Editing a nanobody against a Micrococcales nucleotidyltransferase

The starting design is a nanobody that rests mainly on its CDR3 loop, with CDR2 alongside. Its target is a nucleotidyltransferase family protein from Micrococcales, possibly a single domain of it. All structures and binding effects here are model predictions, and experiments might show otherwise.

Target: MVDRLRSAMCPLPHEALERHRDELKGLAAKYGLSNVRVFGSAGEVTDTTQSDLDLLVTRSSDVGLLAIAEFALAAEQMLGVPVDVVTDGGLPADHPIRRSAVAA

Starting nanobody: QVQLVETGGGLVQAGGSLRLSCAASGSTVSTYAMGWFRQAPGKEREFVATIISSGSYTYYADSVKGRFTISRDNGKNMVYLQMHSLKPEDTAIYYCAAASDFGVKYREYYNYWGQGTQVTVSS

Computed backbone of the complex, before any changes:
Amino acid sequence: MVDRLRSAMCPLPHEALERHRDELKGLAAKYGLSNVRVFGSAGEVTDTTQSDLDLLVTRSSDVGLLAIAEFALAAEQMLGVPVDVVTDGGLPADHPIRRSAVAA
Amino acid sequence: QVQLVETGGGLVQAGGSLRLSCAASGSTVSTYAMGWFRQAPGKEREFVATIISSGSYTYYADSVKGRFTISRDNGKNMVYLQMHSLKPEDTAIYYCAAASDFGVKYREYYNYWGQGTQVTVSS
């Protein structure tokens, strides 16, 4: 009950993701991004209404910083929560973010 | 190779303002995302703000949103952090950094770092 009411007024990032999962993956594809994963508090389901949704993505070689920033803003508009985006190309394979991230 | 030098730190009263500057040399930073991080004694270096290469997108840590403004002047190879409404908890060494990839709130994406400038906010 309380979580449902809180979600309706101020959604948790993981709940917003659950509602829009396929749409978010489609949006990412439009910006040349793939392999959308979630990490941080939303990935662990310890998030609050003050948390960002932290996404880990793979970018094609021709996708630049502006396109990734535009995806983050469009995702924020879609989900109604702040979104932060990280690319896997900048992280070693054993990095905690890569190990903890779960498929969206 | 990029070298970054921060200036503008100092002692300021709570509620006051400071402007930090970051001068880049060795190469242009016009294609880099630029960020500010800070480190208080005994704590890990934490993200403050970032601005992408075009200057059209900025991102701020929740603790500074509405009080701090990051900007850049690619023609002068400069990055700035304007700080208003400073609080004692803003006391830290502030570092300028440059990143070539996205993920800009995470220090792992930043390849070049300055030596830092001390900001001390007294109550």

Numbering is sequential along each chain. CDR3 reaches across a target strand (D84 to T87) and neighbouring helices, while CDR2 lies against the helical face from L66 to L73. Each trial edits the best design so far, called the parent sequence. Edited residues are the binder's, and those they touch are the target's.

1. F102 in CDR3 packs against L65, I68, A69 and V85, and its backbone hydrogen-bonds to T87. Does F102V gain or lose affinity? Prediction: it loses affinity, and the model cannot place it confidently. Valine is probably too short to fill this hydrophobic pocket.

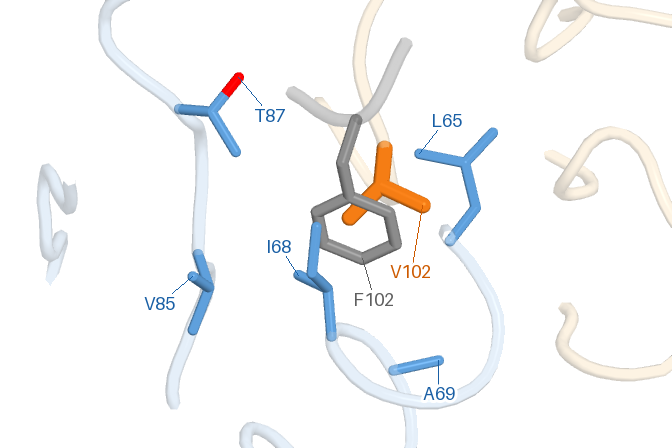
F102V beside target L65, I68, A69, V85 and T87, with the old side chain gray, the new one orange and target residues blue. Dashes in these pictures mark polar contacts in a single prediction; some don't hold up in repeat predictions, and the text doesn't count them.

2. Now combine F102R, G103L and Y106F, all in CDR3. F102 occupies its pocket, G103 grazes V85 and V86, and Y106 lies against F39, V86 and I97. Does this variant bind more tightly than the parent sequence? Prediction: no, less tightly, with no reliable pose. Burying arginine's charge could be costly, but the three effects cannot be separated.

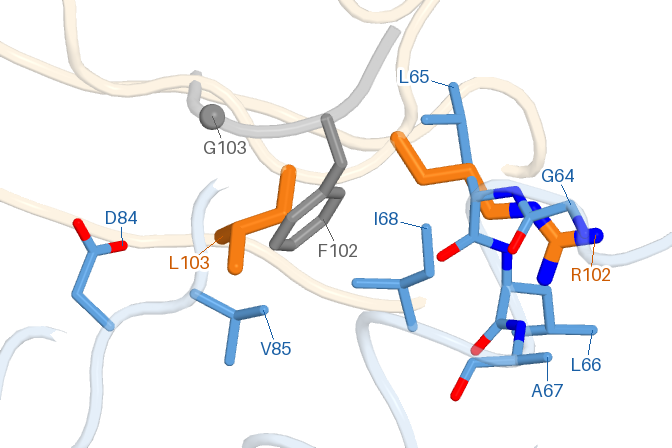
F102R and G103L overlaid on the parent pose, near target G64 to I68, D84 and V85.

3. Say we engineer I52N, D101G and K105P. I52 in CDR2 touches L66. In CDR3, D101 pairs with R59 and hydrogen-bonds to T87, while K105 forms salt bridges with target D52, D54 and D84. Gain, loss or no real change? Prediction: loss, and the placement is uncertain. Two charges and a hydrophobic side chain go at once, and proline may also distort the loop.

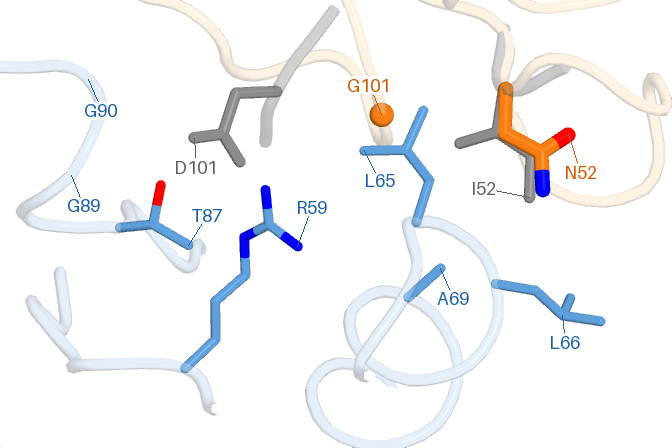
D101G and I52N overlaid on the parent pose, near target R59, L65, L66 and T87.

4. Y57 in CDR2 covers A69 and L73, and D101 faces R59. Does Y57V with D101R gain or lose affinity? Prediction: it loses affinity, with no dependable pose. Valine may cover too little of the helix, or the new arginine may repel target R59.

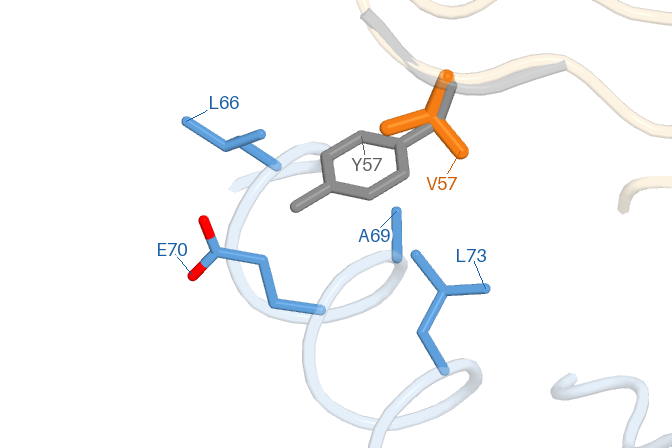
Y57V overlaid on the parent pose, near target L66, A69, E70 and L73.

5. A33 in CDR1 just brushes L65, while Y57 rests on A69 and L73. With A33K and Y57K, is binding tighter than for the parent sequence? Prediction: no, it is weaker, and the docking is unresolved. Both edits would bring charge toward nonpolar surface, a plausible penalty.

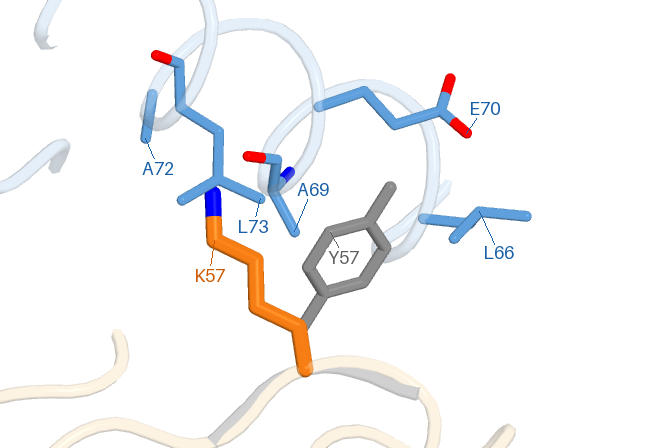
Y57K overlaid on the parent pose, near target L66, A69, E70, A72 and L73.

6. Suppose we make F102L and Y109F. F102 sits between L65, I68, A69 and V85. Y109 in CDR3 packs against V86, G90 and L91 and hydrogen-bonds to the T87 backbone. Gain, loss or no real change? Prediction: loss, without a trustworthy pose. Leucine may fit less well than a flat ring, and phenylalanine lacks tyrosine's hydrogen-bonding hydroxyl.

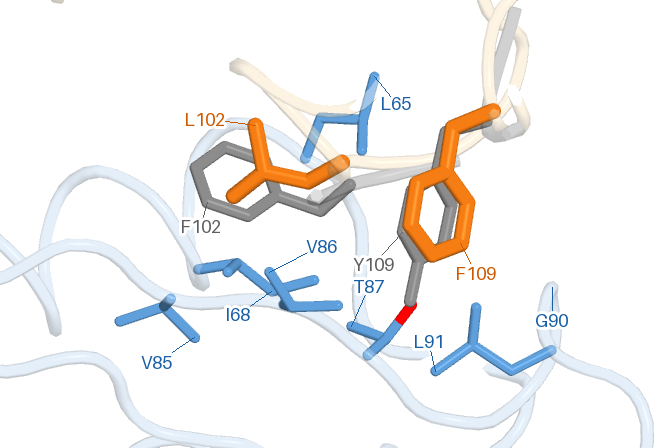
F102L and Y109F among target L65, I68, V85 to T87, G90 and L91.

7. Next, G103R accompanies Y109F. G103 skims V85 and V86, and Y109 bonds to the T87 backbone. Is affinity gained or lost? Prediction: it is lost, and no clear arrangement emerges. Arginine may crowd the strand, though the missing hydroxyl could matter too.

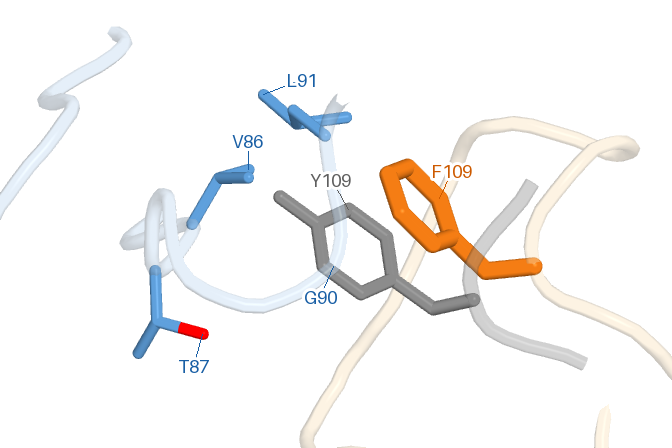
Y109F beside target V86, T87, G90 and L91.

8. A33 makes only glancing contact with L65. Does A33P bind more tightly than the parent sequence? Prediction: no, less tightly, and its position is in doubt. So faint a contact explains little, although proline might alter the CDR1 backbone.

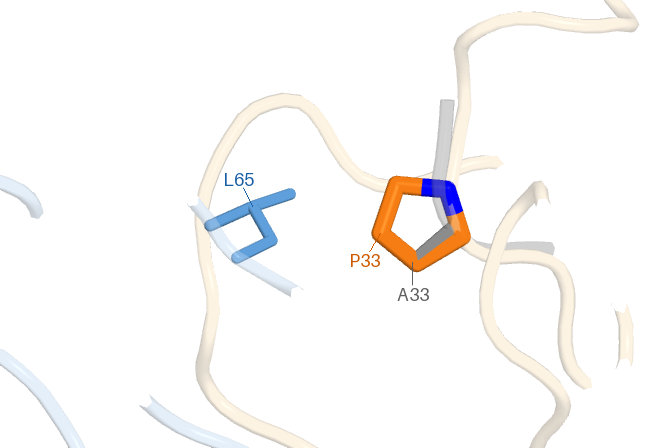
A33P beside target L65.

9. Say we introduce G103N alone, where glycine lightly touches V85 and V86. Gain, loss or no real change? Prediction: loss, with no convincing pose. The loop may lack room for a side chain here, or need a backbone conformation that favors glycine.

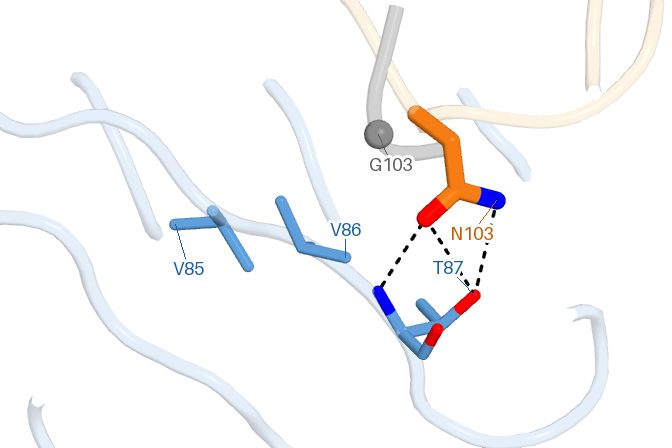
G103N beside target V85, V86 and T87.

10. Y57 leans on A69 and L73, and G103 passes close to V85 and V86. Does Y57Q with G103T gain or lose affinity? Prediction: it loses affinity, and the complex is poorly defined. Losing the aromatic ring or the glycine could each account for this.

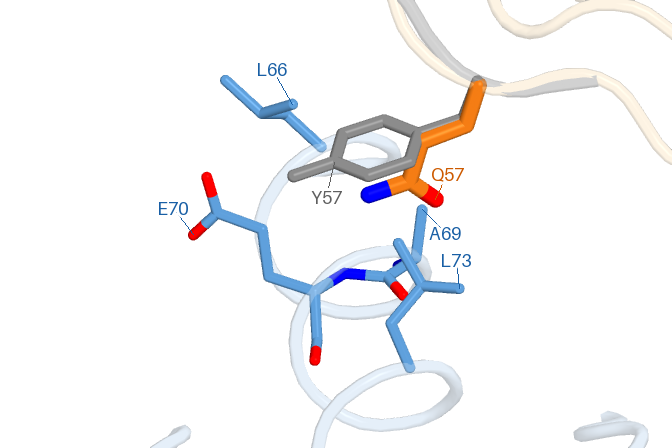
Y57Q overlaid on the parent pose, near target L66, A69, E70 and L73.

11. F102H puts a different ring where phenylalanine meets L65, I68, A69 and V85. Is binding tighter than for the parent sequence? Prediction: no, weaker, and the new contacts cannot be read reliably. Histidine is smaller and more polar, so the pocket seems to need both size and hydrophobicity.

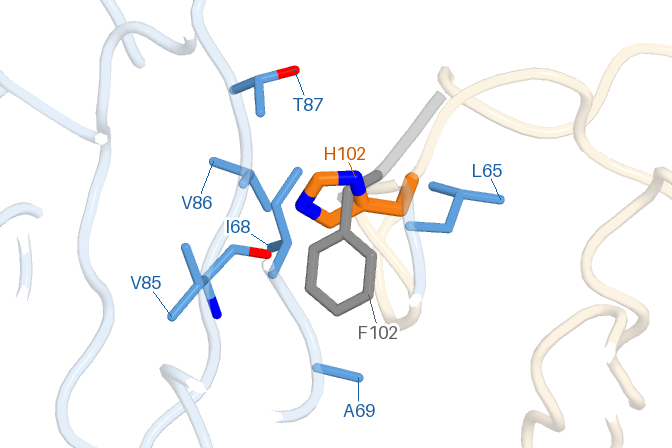
F102H among target L65, I68, A69 and V85 to T87.

12. Suppose we trim one carbon with I52V, where isoleucine packs against L66. Gain, loss or no real change? Prediction: loss, with an uncertain pose. The extra carbon may be needed to reach the helix.

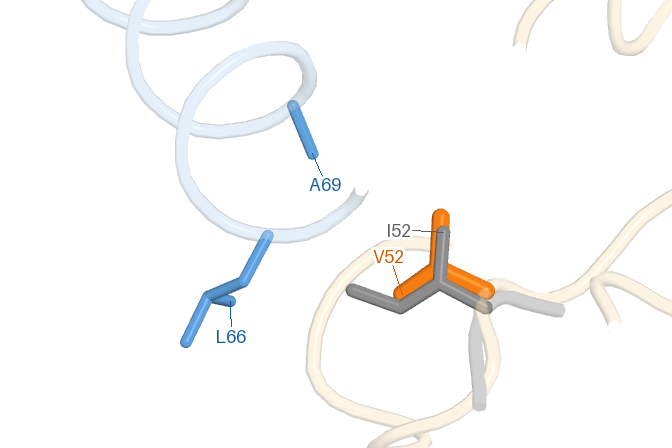
I52V beside target L66 and A69.

13. Binder S54 in CDR2 grazes L66. Does S54A gain or lose affinity? Prediction: it gains affinity and becomes the parent sequence. The alanine makes no lasting contact, but binder I52 shifts its packing from L66 to L65. Any benefit is probably indirect, perhaps a small reseating of CDR2.

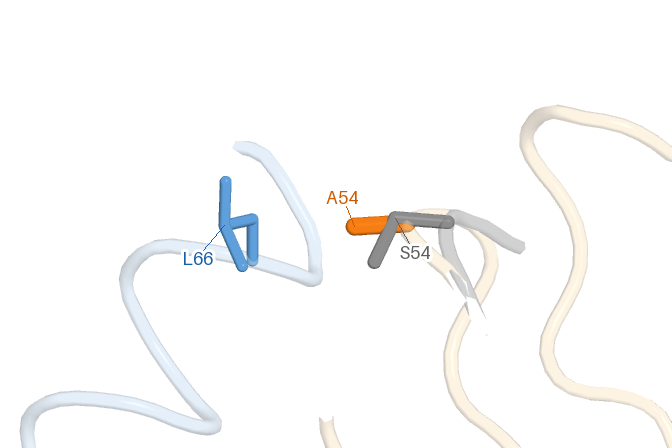
S54A beside target L66.

14. F102 fills its pocket, Y109 lies over V86, T87, G90 and L91, and both hydrogen-bond to T87. Does F102N with Y109N bind more tightly than the parent sequence? Prediction: no, far less tightly, and the model finds no secure placement. Two small amides probably cannot replace the packing of two aromatic rings.

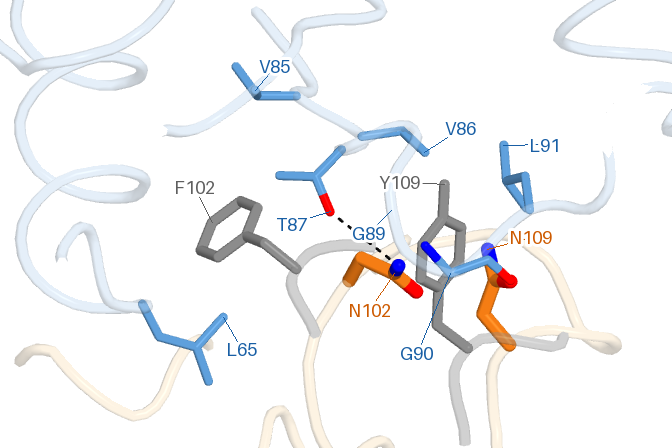
F102N and Y109N among target L65, V85 to T87 and G89 to L91.

15. Say we engineer V104L and K105R in CDR3. V104 has no persistent contact, while K105 pairs with target D52, D54 and D84. Gain, loss or no real change? Prediction: gain, and both edits enter the parent sequence. L104 stays clear of the target and R105 keeps the same salt bridges, so the contacts do not explain the result. Arginine's broad charged group may suit clustered aspartates, but neither edit is isolated.

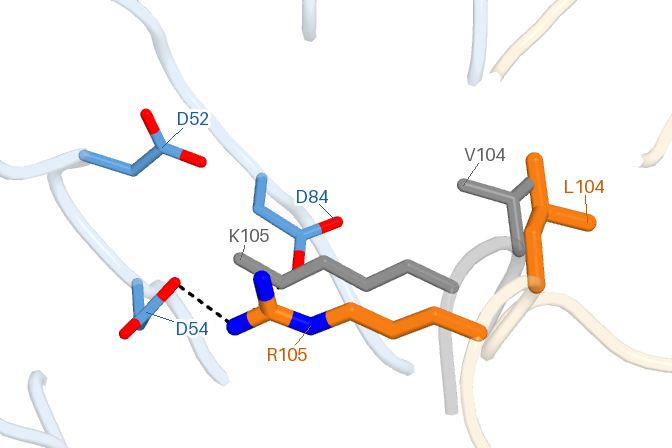
K105R and V104L near target D52, D54 and D84.

16. Now take A54S, Y59V and D101E. In this parent sequence, binder A54 brushes L66 and binder Y59, in CDR2, brushes A69. D101 pairs with target R59 and hydrogen-bonds to T87 and the G90 backbone. Is affinity gained or lost? Prediction: it is gained, and all three edits carry forward, undoing S54A. The restored serine grazes L66, and V59 has no steady contact. E101 keeps the R59 and T87 bonds, trading the G90 bond for packing against G89 and G90. Elsewhere, I52 regains L66, Y57 loses a contact with it, and R105 loses its salt bridges to target D54 and D84. Glutamate's longer reach may help, but the credit cannot be assigned.

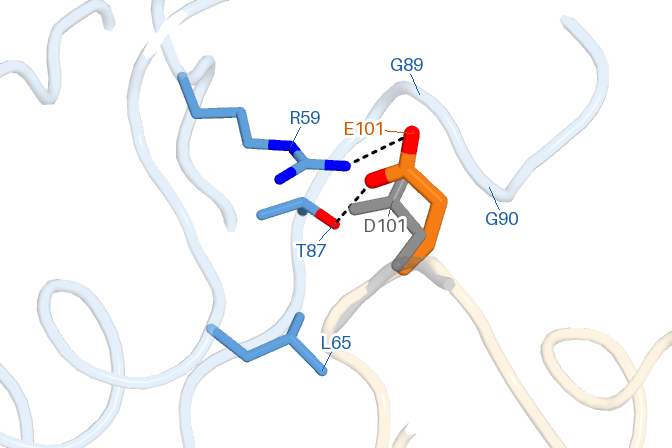
D101E among target R59, L65, T87, G89 and G90.

17. E101 engages R59, T87, G89 and G90. Does E101S bind more tightly than the parent sequence? Prediction: no, about as tightly, so E101 stays. Serine only skims L65, T87 and G90. The salt bridge apparently adds little overall, perhaps because water competes for both charges.

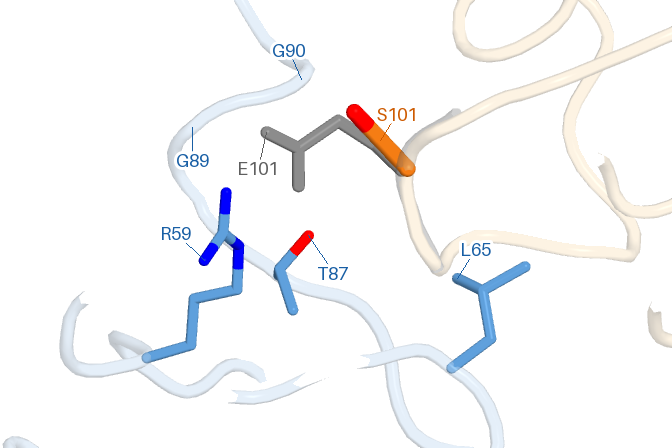
E101S among target R59, L65, T87, G89 and G90.

18. Suppose we pair G103A with E108R. G103 lightly meets V85 and V86, and E108 in CDR3 hydrogen-bonds to H95. Gain, loss or no real change? Prediction: a large loss, with no confident placement. Even a methyl group may disturb the loop at 103, or the charge reversal may spoil the H95 contact.

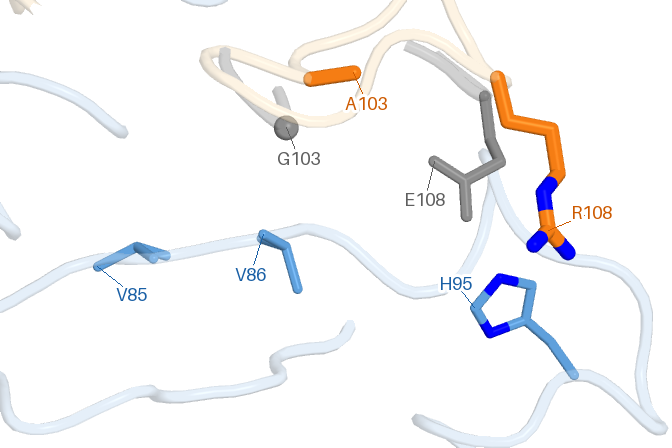
E108R and G103A overlaid on the parent pose, near target V85, V86 and H95.

The best design comes from trial 16 and differs from the start by Y59V, D101E, V104L and K105R. It is predicted to bind far better than the start, with a confidently modelled interface.

Final nanobody: QVQLVETGGGLVQAGGSLRLSCAASGSTVSTYAMGWFRQAPGKEREFVATIISSGSYTVYADSVKGRFTISRDNGKNMVYLQMHSLKPEDTAIYYCAAASEFGLRYREYYNYWGQGTQVTVSS

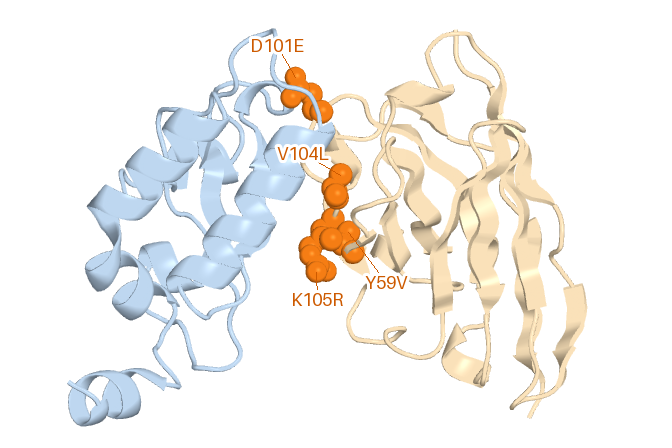
The final complex, with the target pale blue, the binder pale orange and side chains that differ from the start as orange spheres.

What does this target want from a binder? The predictions favor a large, nonpolar ring at binder position 102, packed against target L65, I68, A69 and V85, with the backbone bonded to T87. They also favor glycine at 103 and isoleucine at 52, the latter against target L65 and L66. Binder Y57, Y106 and Y109 cover further hydrophobic surface and E108 bonds to target H95. These seem worth keeping, though none is edited alone.

There is more freedom at binder position 101, where glutamate and serine fare alike, and the best design accommodates valine at 59, leucine at 104 and arginine at 105. The predictions argue against smaller or polar residues at 102, added side chains at 103, shortening I52 and proline at 33. Overall, they favor preserving aromatic packing and CDR3 shape ahead of any particular salt bridge.